# Tuning an antibody Fv against a bacterial PIN-family toxin

The target was a putative PIN-family toxin from a bacterial toxin-antitoxin system, possibly a single domain of it: MIRFVPDTNVLASATIVKGSIPHQIIQAWLRGEAELATSPVLLQELYSVLSRPRIQKYQWMTPEEVAELFRLLTRLAILASGERRVQVIAADPADDFVLSAAVETQAHYIVSGDHHLLEVKAYQGGRIVTPGEFIEILKHRRQEG

The starting binder was an antibody Fv: VH: QVQLQQSRAELARPGASVKMSCKASGYTSKYYAMQWVKQRPGQALEWIGYINPYFGIIKNNQKFKDKATLTADKSSSTAYMQLSSLTSDDSAVYYCAREESLGDYWGQGTTLTVSS VL: DIVLTQSPAILSVTPGDSVSLSCRASQSVSFLLHWYQQRSHESPRLLITYLNRRASGIPSRFSGNGSGTDFTLNINSVETEDFGMYFCQQGFSDPLTFGGGTKLEIK

Structure prediction before any mutation:
Amino acid sequence: MIRFVPDTNVLASATIVKGSIPHQIIQAWLRGEAELATSPVLLQELYSVLSRPRIQKYQWMTPEEVAELFRLLTRLAILASGERRVQVIAADPADDFVLSAAVETQAHYIVSGDHHLLEVKAYQGGRIVTPGEFIEILKHRRQEG
Amino acid sequence: QVQLQQSRAELARPGASVKMSCKASGYTSKYYAMQWVKQRPGQALEWIGYINPYFGIIKNNQKFKDKATLTADKSSSTAYMQLSSLTSDDSAVYYCAREESLGDYWGQGTTLTVSS
Amino acid sequence: DIVLTQSPAILSVTPGDSVSLSCRASQSVSFLLHWYQQRSHESPRLLITYLNRRASGIPSRFSGNGSGTDFTLNINSVETEDFGMYFCQQGFSDPLTFGGGTKLEIK
Repeated sequence: MIRFVPDTNVLASATIVKGSIPHQIIQAWLRGEAELATSPVLLQELYSVLSRPRIQKYQWMTPEEVAELFRLLTRLAILASGERRVQVIAADPADDFVLSAAVETQAHYIVSGDHHLLEVKAYQGGRIVTPGEFIEILKHRRQEG
Repeated sequence: QVQLQQSRAELARPGASVKMSCKASGYTSKYYAMQWVKQRPGQALEWIGYINPYFGIIKNNQKFKDKATLTADKSSSTAYMQLSSLTSDDSAVYYCAREESLGDYWGQGTTLTVSS
Repeated sequence: DIVLTQSPAILSVTPGDSVSLSCRASQSVSFLLHWYQQRSHESPRLLITYLNRRASGIPSRFSGNGSGTDFTLNINSVETEDFGMYFCQQGFSDPLTFGGGTKLEIK
């Protein structure tokens, strides 16, 4: 089973644009096509982002649907312990939380649109890919059966 | 509105099995999950397990692994819990519960009495 | 298993008093800490979720705070309907666990 760590912006974007690539990735996770991994610090960051009035104003998901998505993440995602710390990206230390979660959960992919993460390309066995690249990886897996 | 209706109280002998039900109504979300909780008189709540019938996911408290079996019937929106090899320690109120956005829904509880 | 220890076990108050109920976790549960109320002969009811978010329909006199291992439920100006049991619950690690409860009773 493919395991991936999405960054916070990928998860938040799924609530803003219906049918977007981030939304399709969440749907694939919920269908059991991949395992989503995350961490307490990433969930706390997501919770903060989803609570912002500017974000809520533009969400296609109702407040009830957003709360349900967050609850599903807390119950169904693979949670890193948060004990492992990495220091790779000087420009954005928050991106290091994504790398830490991926290493700790042994994720195959890190899914992000952040150029700082994408320039790393791979970290300790995890490939760093865009949401568009990741959805194409999942489509090829379905075609192979 | 969302309601969880649990089956009626059970009286059982040691060594028997019982199967309780929790029927959901008024739901608008297909992604719901059902949790089961045990409460003995004057004691804390104990989490038994979780079932998400839409995704076919079951998570059990290891303490109840050989005691409780969780199943569901999506067509009737009913979750089930079977308790096996009953002892007096199984005498309790059993709740089903579901979380919704910013709220919670609990069944009324099913009382199980195990006596010889 | 993560143990949640609630204190005090019993809290006797007069309506109008303000109170704080403590919940301590044996290890960090981050912000995944919830509070329930259970009145006599009733099912539990969610009060506070994710540390400090009031559940739908919960009066503003209820609030939660804390961090990691130490959590507090506050009730400002207790009303007669508030008497009963209060439980904390952690959602961080399976098995999910509840505290032993604090009974809020009339003085």

The site was a helical surface mixing hydrophobic residues, such as Tyr47, Phe70 and Leu76, with charged ones, such as Glu68, Arg71 and Arg75. Binder residues are marked HC (heavy chain) or LC (light chain) and numbered sequentially along each chain; unmarked residues belong to the target. All structures and binding outcomes here were computed, and none was measured.

## The loops around the site

The first design put isoleucine in place of HC Phe55, which rested against Leu30. Predicted affinity hardly moved, so the start remained the running best. The isoleucine touched Leu72 instead, perhaps an even trade of hydrophobic contacts, and HC Glu99 gained a salt bridge to Arg71.

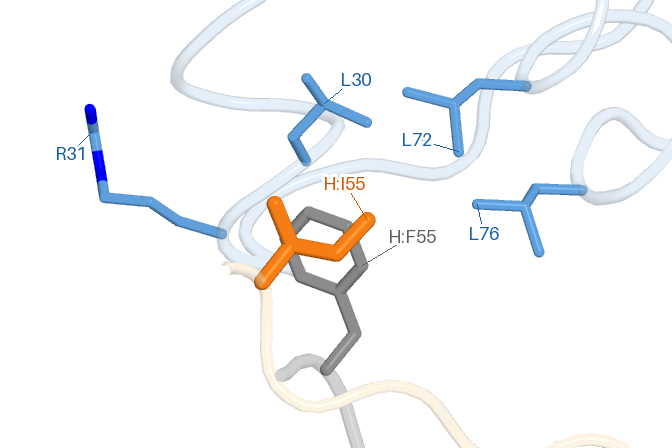
Isoleucine (orange) in place of HC Phe55 (gray), with target residues Leu30, Arg31, Leu72 and Leu76 in blue. Only one of the repeated predictions is pictured each time, with dashes for its possible hydrogen bonds; only those that persist from model to model count as bonds in the text.

Next came alanine in place of HC Tyr31, aspartate in place of HC Serine101 and asparagine in place of LC Tyr50. The old HC residues touched Glu68 and Glu64 respectively, while the LC ring lay against Tyr47 and Phe70. The predicted effect was strongly negative. No reliable pose emerged, though losing aromatic rings and bringing an acid near Glu64 could both have contributed.

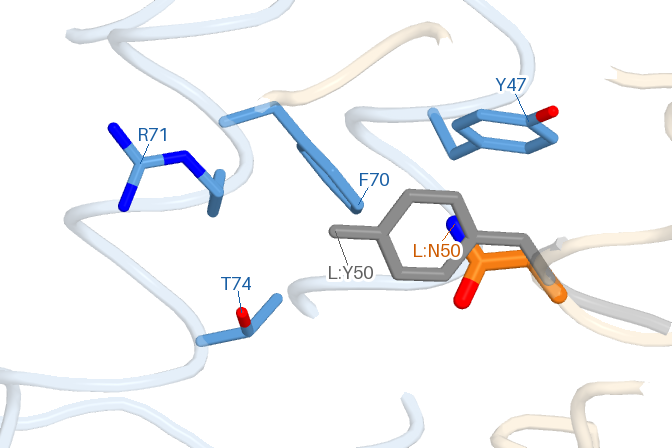
Asparagine in place of LC Tyr50, with Tyr47, Phe70, Arg71 and Thr74.

Another design combined histidine in place of HC Tyr31 (on Glu68), tyrosine in place of HC Phe55 (on Leu30) and isoleucine in place of LC Phe31, which nestled among Leu43, Gln44, Tyr47 and Phe70. Predicted affinity fell sharply. The complex could not be modelled confidently, leaving the cause open.

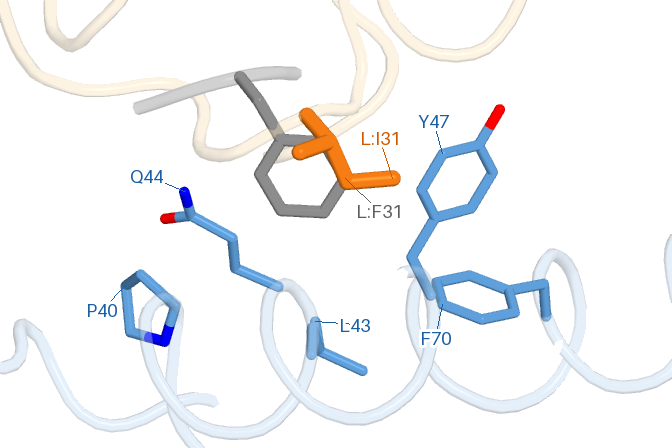
Isoleucine in place of LC Phe31, with Leu43, Gln44, Tyr47 and Phe70.

Isoleucine in place of LC Phe31 was then joined by glycine in place of HC Ser101 (on Glu64) and lysine in place of LC Arg53, which hydrogen-bonded to Ser51. This design was predicted to bind far more weakly. Its pose was also uncertain, casting suspicion on the shared isoleucine.

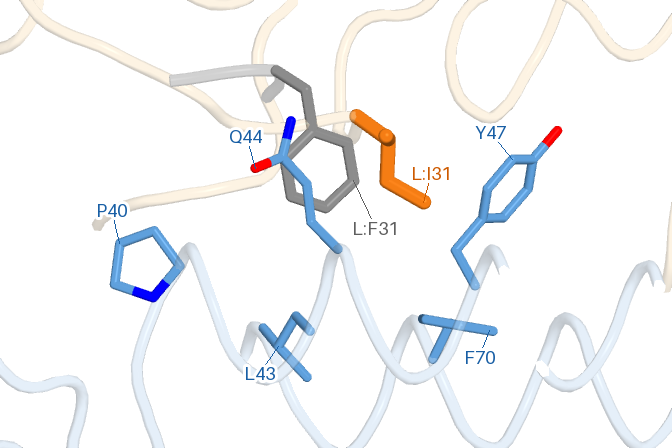
Isoleucine in place of LC Phe31, beside Pro40, Leu43, Tyr47 and Phe70.

The next design paired tyrosine in place of HC Phe55 with asparagine in place of LC Arg53, the partners of Leu30 and Ser51. The modelled interaction got stronger, and both mutations entered the running best. The tyrosine spanned Leu30 and Leu72, and the asparagine met Tyr47. HC Glu99 again bridged to Arg71, HC Tyr31 left Glu68, and HC Lys59 no longer sat near Arg75. Broader packing and less charge repulsion may have helped, but neither mutation was tested alone.

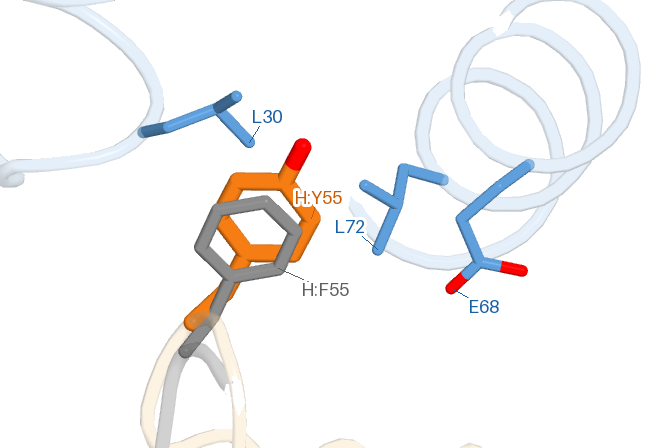
Tyrosine in place of HC Phe55, with Leu30, Glu68 and Leu72.

## The acidic edge and the aromatic patch

On this new background, histidine was tried in place of HC Tyr31, which now touched Glu65. The predicted effect was neutral, and the tyrosine stayed. Histidine kept the same contact, suggesting that either ring suited this edge.

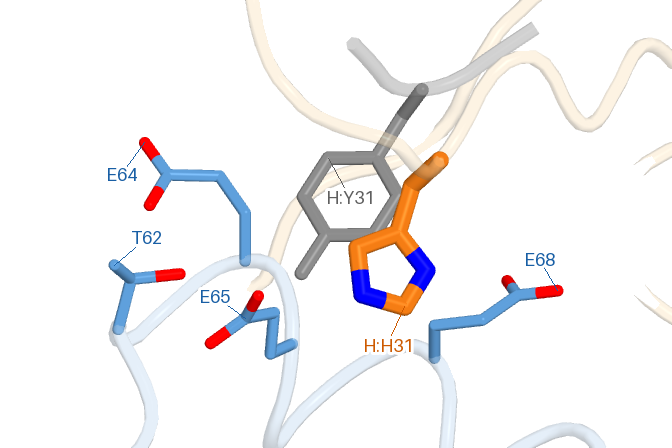
Histidine in place of HC Tyr31, with Thr62, Glu64, Glu65 and Glu68.

Phenylalanine in place of HC Tyr31 (on Glu65) came with arginine in place of LC Asn53 (on Tyr47). Predicted affinity held level, and neither was kept. The phenylalanine found no lasting partner and the arginine only grazed Tyr47 and Ser51, so the contacts they replaced probably mattered little.

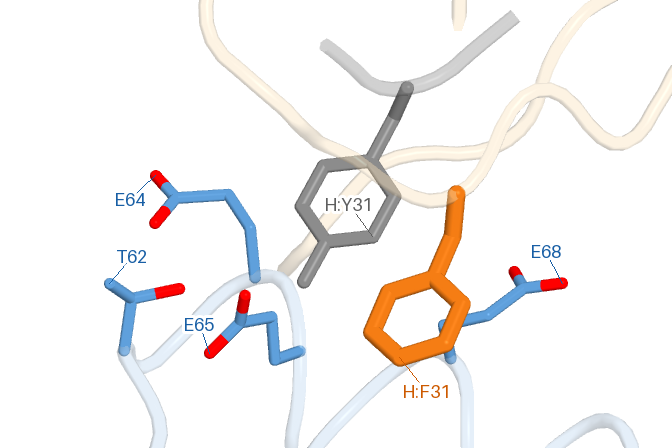
Phenylalanine in place of HC Tyr31, with Glu64, Glu65 and Glu68.

A framework mutation put tryptophan in place of LC Thr49, which just brushed Tyr47. It was predicted to impair binding severely. There was no dependable pose to inspect, but the bulky ring may have crowded neighbouring LC Tyr50.

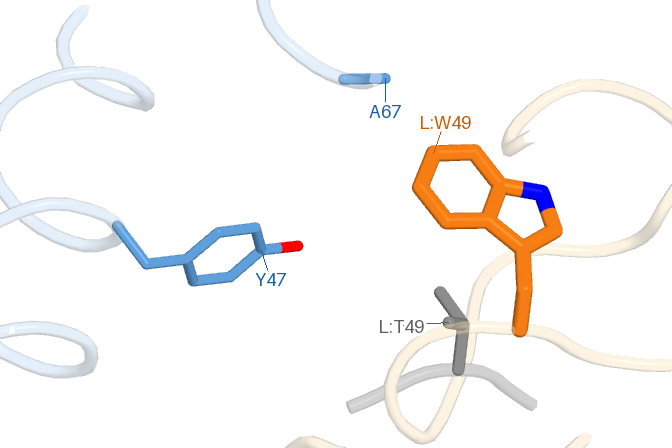
Tryptophan in place of LC Thr49, with Tyr47 and Ala67.

Histidine in place of HC Tyr31 (on Glu65) was next paired with isoleucine in place of LC Phe31, in the patch around Tyr47 and Phe70. The modelled interaction got much weaker, with no settled pose. Since the histidine alone had been neutral, isoleucine was the likely cause. A short, branched side chain presumably could not cover this aromatic surface as a flat ring did.

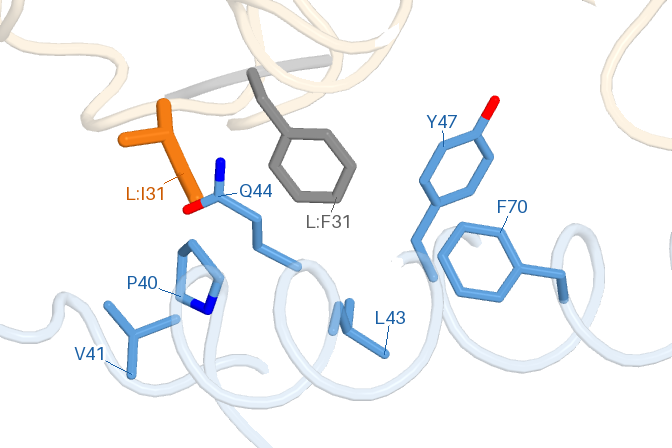
Isoleucine in place of LC Phe31, with Pro40, Val41, Leu43, Gln44, Tyr47 and Phe70.

Tyrosine in place of LC Phe31, in that same patch, came with isoleucine in place of both HC Tyr50, which hydrogen-bonded to Glu68, and LC Leu96, which touched Arg75. Predicted affinity fell steeply. Without a trustworthy structure, the cost of burying a new hydroxyl could not be separated from that of the other mutations.

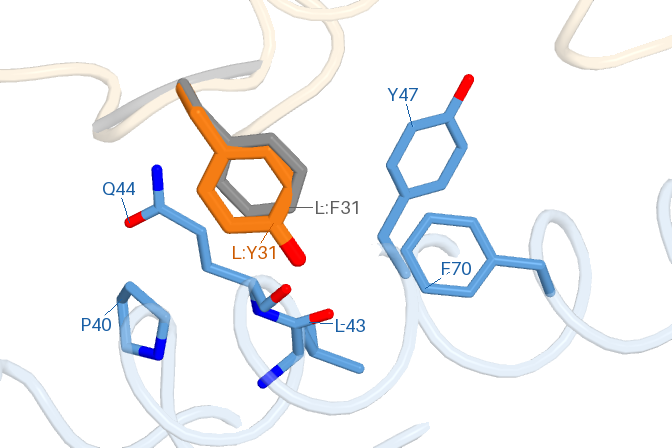
Tyrosine in place of LC Phe31, with Leu43, Gln44, Tyr47 and Phe70.

Another design had histidine in place of HC Tyr31 (on Glu65) and lysine in place of LC Asn53 (on Tyr47). It was predicted to bind about as tightly, and the running best stood. Histidine met Glu68 and lysine stayed on Tyr47, while HC Glu100 left Glu64. Both mutated positions again seemed tolerant.

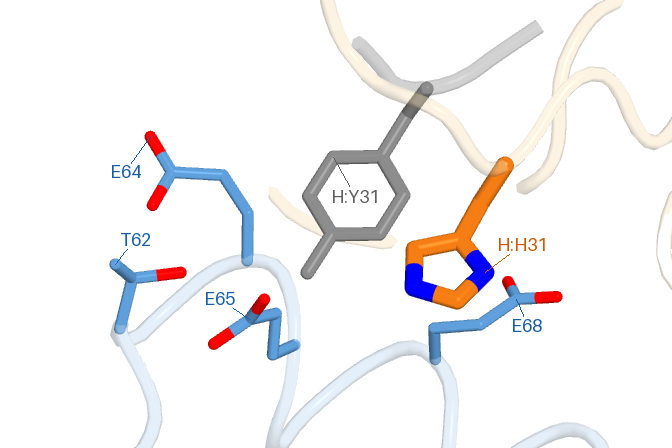
Histidine in place of HC Tyr31, beside Glu64, Glu65 and Glu68.

Phenylalanine in place of LC Tyr50 removed only the hydroxyl from the ring lying on Tyr47 and Phe70. The predicted effect was large and negative. The ring kept both partners, and although HC Glu100 left Glu64, that loss had just been tolerated. The hydroxyl apparently mattered, but these contacts did not show why.

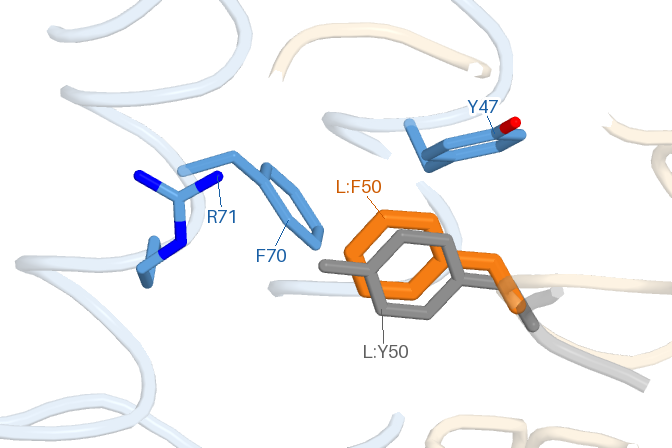
Phenylalanine in place of LC Tyr50, with Tyr47, Phe70 and Arg71.

## Along the helix from Glu64 to Arg75

Lysine in place of HC Tyr31 (on Glu65) was combined with arginine in place of HC Tyr50 (bonded to Glu68). The pair was predicted to impair binding greatly, and no credible pose resulted. Positive charges facing acids can look attractive, but these flexible side chains may have been poor substitutes for the shape of the rings.

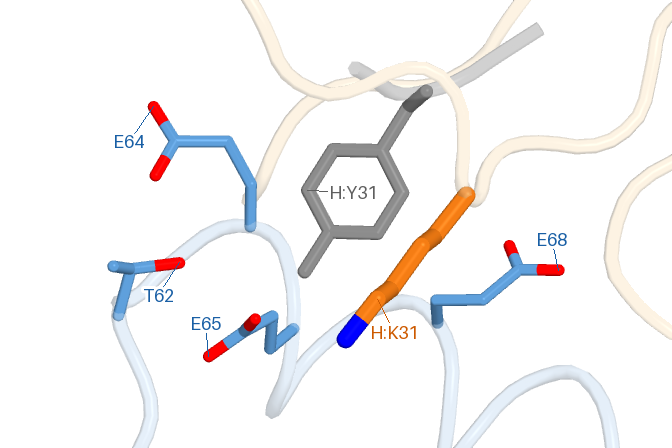
Lysine in place of HC Tyr31, with Glu64, Glu65 and Glu68.

Phenylalanine was then put in place of HC Ala33, a CDR-H1 residue that scarcely reached Glu68. Predicted affinity rose, making this the running best. The ring lay against Leu72 and Arg75, probably filling space that alanine had left empty. Nearby, HC Ser29 took over hydrogen bonding to Glu68 from HC Tyr50 and HC Asn52, HC Tyr31 reached Leu30 and Met61, and HC Tyr55 left Leu72.

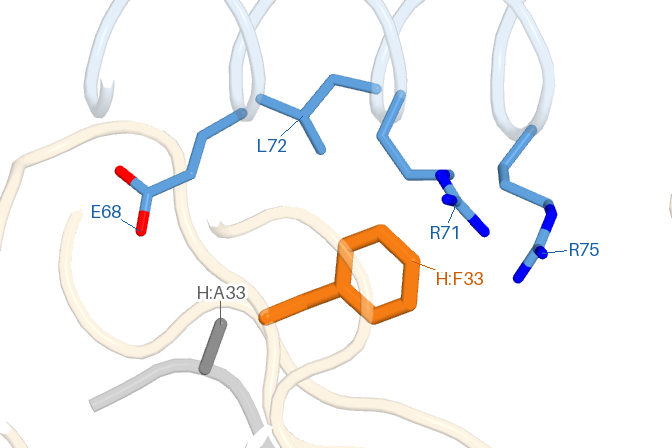
Phenylalanine in place of HC Ala33, with Glu68, Arg71, Leu72 and Arg75.

The following design put glutamine in place of HC Tyr31, which by now touched Leu30, Met61, Glu65, Glu68, Leu69 and Leu72. It also had isoleucine in place of LC Leu32 (on Thr74) and aspartate in place of LC Tyr50, which lay on Tyr47 and Phe70 and hydrogen-bonded to Arg71. The modelled interaction got far weaker. Glutamine bonded to Glu68, but neither new LC residue held a contact, and HC Arg98 lost a salt bridge to Glu68. Reduced packing by both chains was a plausible cause.

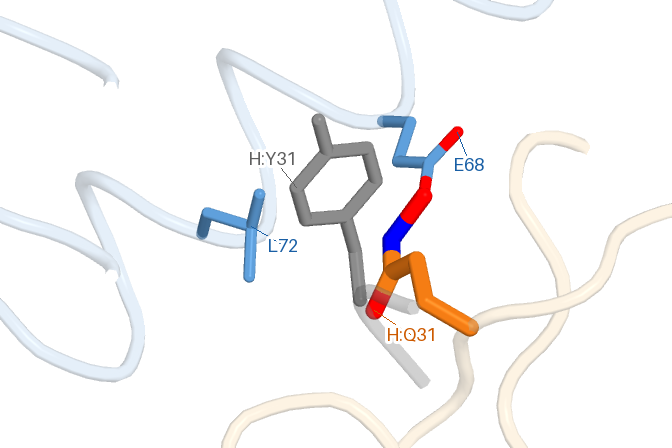
Glutamine in place of HC Tyr31, with Glu68 and Leu72.

Lysine in place of HC Ser29, which bonded to Glu68, came with glycine in place of both HC Ser101 and LC Ser93, neither then in stable contact with the target. This design was predicted to bind more tightly, and all three mutations were kept. The pose shifted, and the HC Gly101 backbone hydrogen-bonded to Glu68 and Arg71, while the other new residues had no lasting partners. HC Tyr55 gained Leu76 and a bond to the Leu30 backbone, HC Leu102 reached Ala67, and HC Tyr31 left Met61, Glu68 and Leu69. Glycine may have let CDR-H3 settle closer to the helix, though its contribution was not isolated.

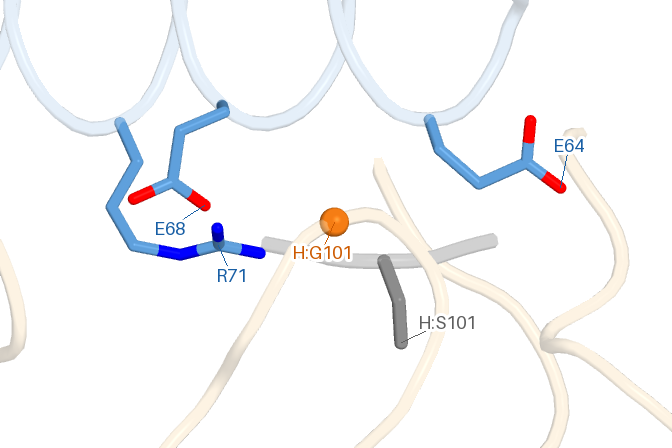
Glycine in place of HC Ser101, with Glu64, Glu68 and Arg71.

## The whole interface

That design was the best overall, with a confidently modelled interface and predicted binding far stronger than at the start. It carried HC Lys29, HC Phe33, HC Tyr55, HC Gly101, LC Asn53 and LC Gly93.

Its sequence was: VH: QVQLQQSRAELARPGASVKMSCKASGYTKKYYFMQWVKQRPGQALEWIGYINPYYGIIKNNQKFKDKATLTADKSSSTAYMQLSSLTSDDSAVYYCAREEGLGDYWGQGTTLTVSS VL: DIVLTQSPAILSVTPGDSVSLSCRASQSVSFLLHWYQQRSHESPRLLITYLNNRASGIPSRFSGNGSGTDFTLNINSVETEDFGMYFCQQGFGDPLTFGGGTKLEIK

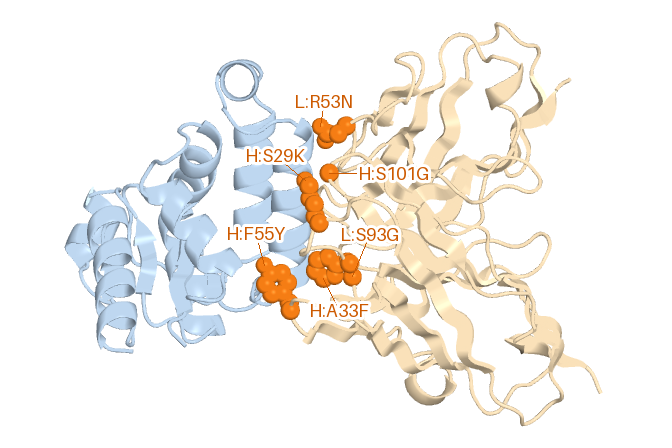
The final complex, with the target pale blue, the binder pale orange and side chains that differ from the start as orange spheres.

On the patch around Tyr47 and Phe70, the predictions favored aromatic rings: phenylalanine at LC position 31 and tyrosine, hydroxyl included, at LC position 50. In the final model, LC Tyr50 hydrogen-bonded to the Arg71 backbone, a possible reason for that preference.

Around Leu30, Leu72, Arg75 and Leu76, they favored a large hydrophobic ring at HC position 33, accompanied by HC Tyr50, HC Tyr55 and HC Ile57. The best model met the target's central charges with an acid, HC Glu99, bridging Arg71 and Arg75, and with backbone hydrogen bonds from HC Gly101.

LC position 53 appeared to accept varied polar side chains, and HC position 31 accepted other rings where tested. The predictions argued against tryptophan at LC position 49, a branched side chain at LC position 31 and any trimming of LC Tyr50. They also disfavored replacing HC Tyr50, though that was tried only alongside other mutations.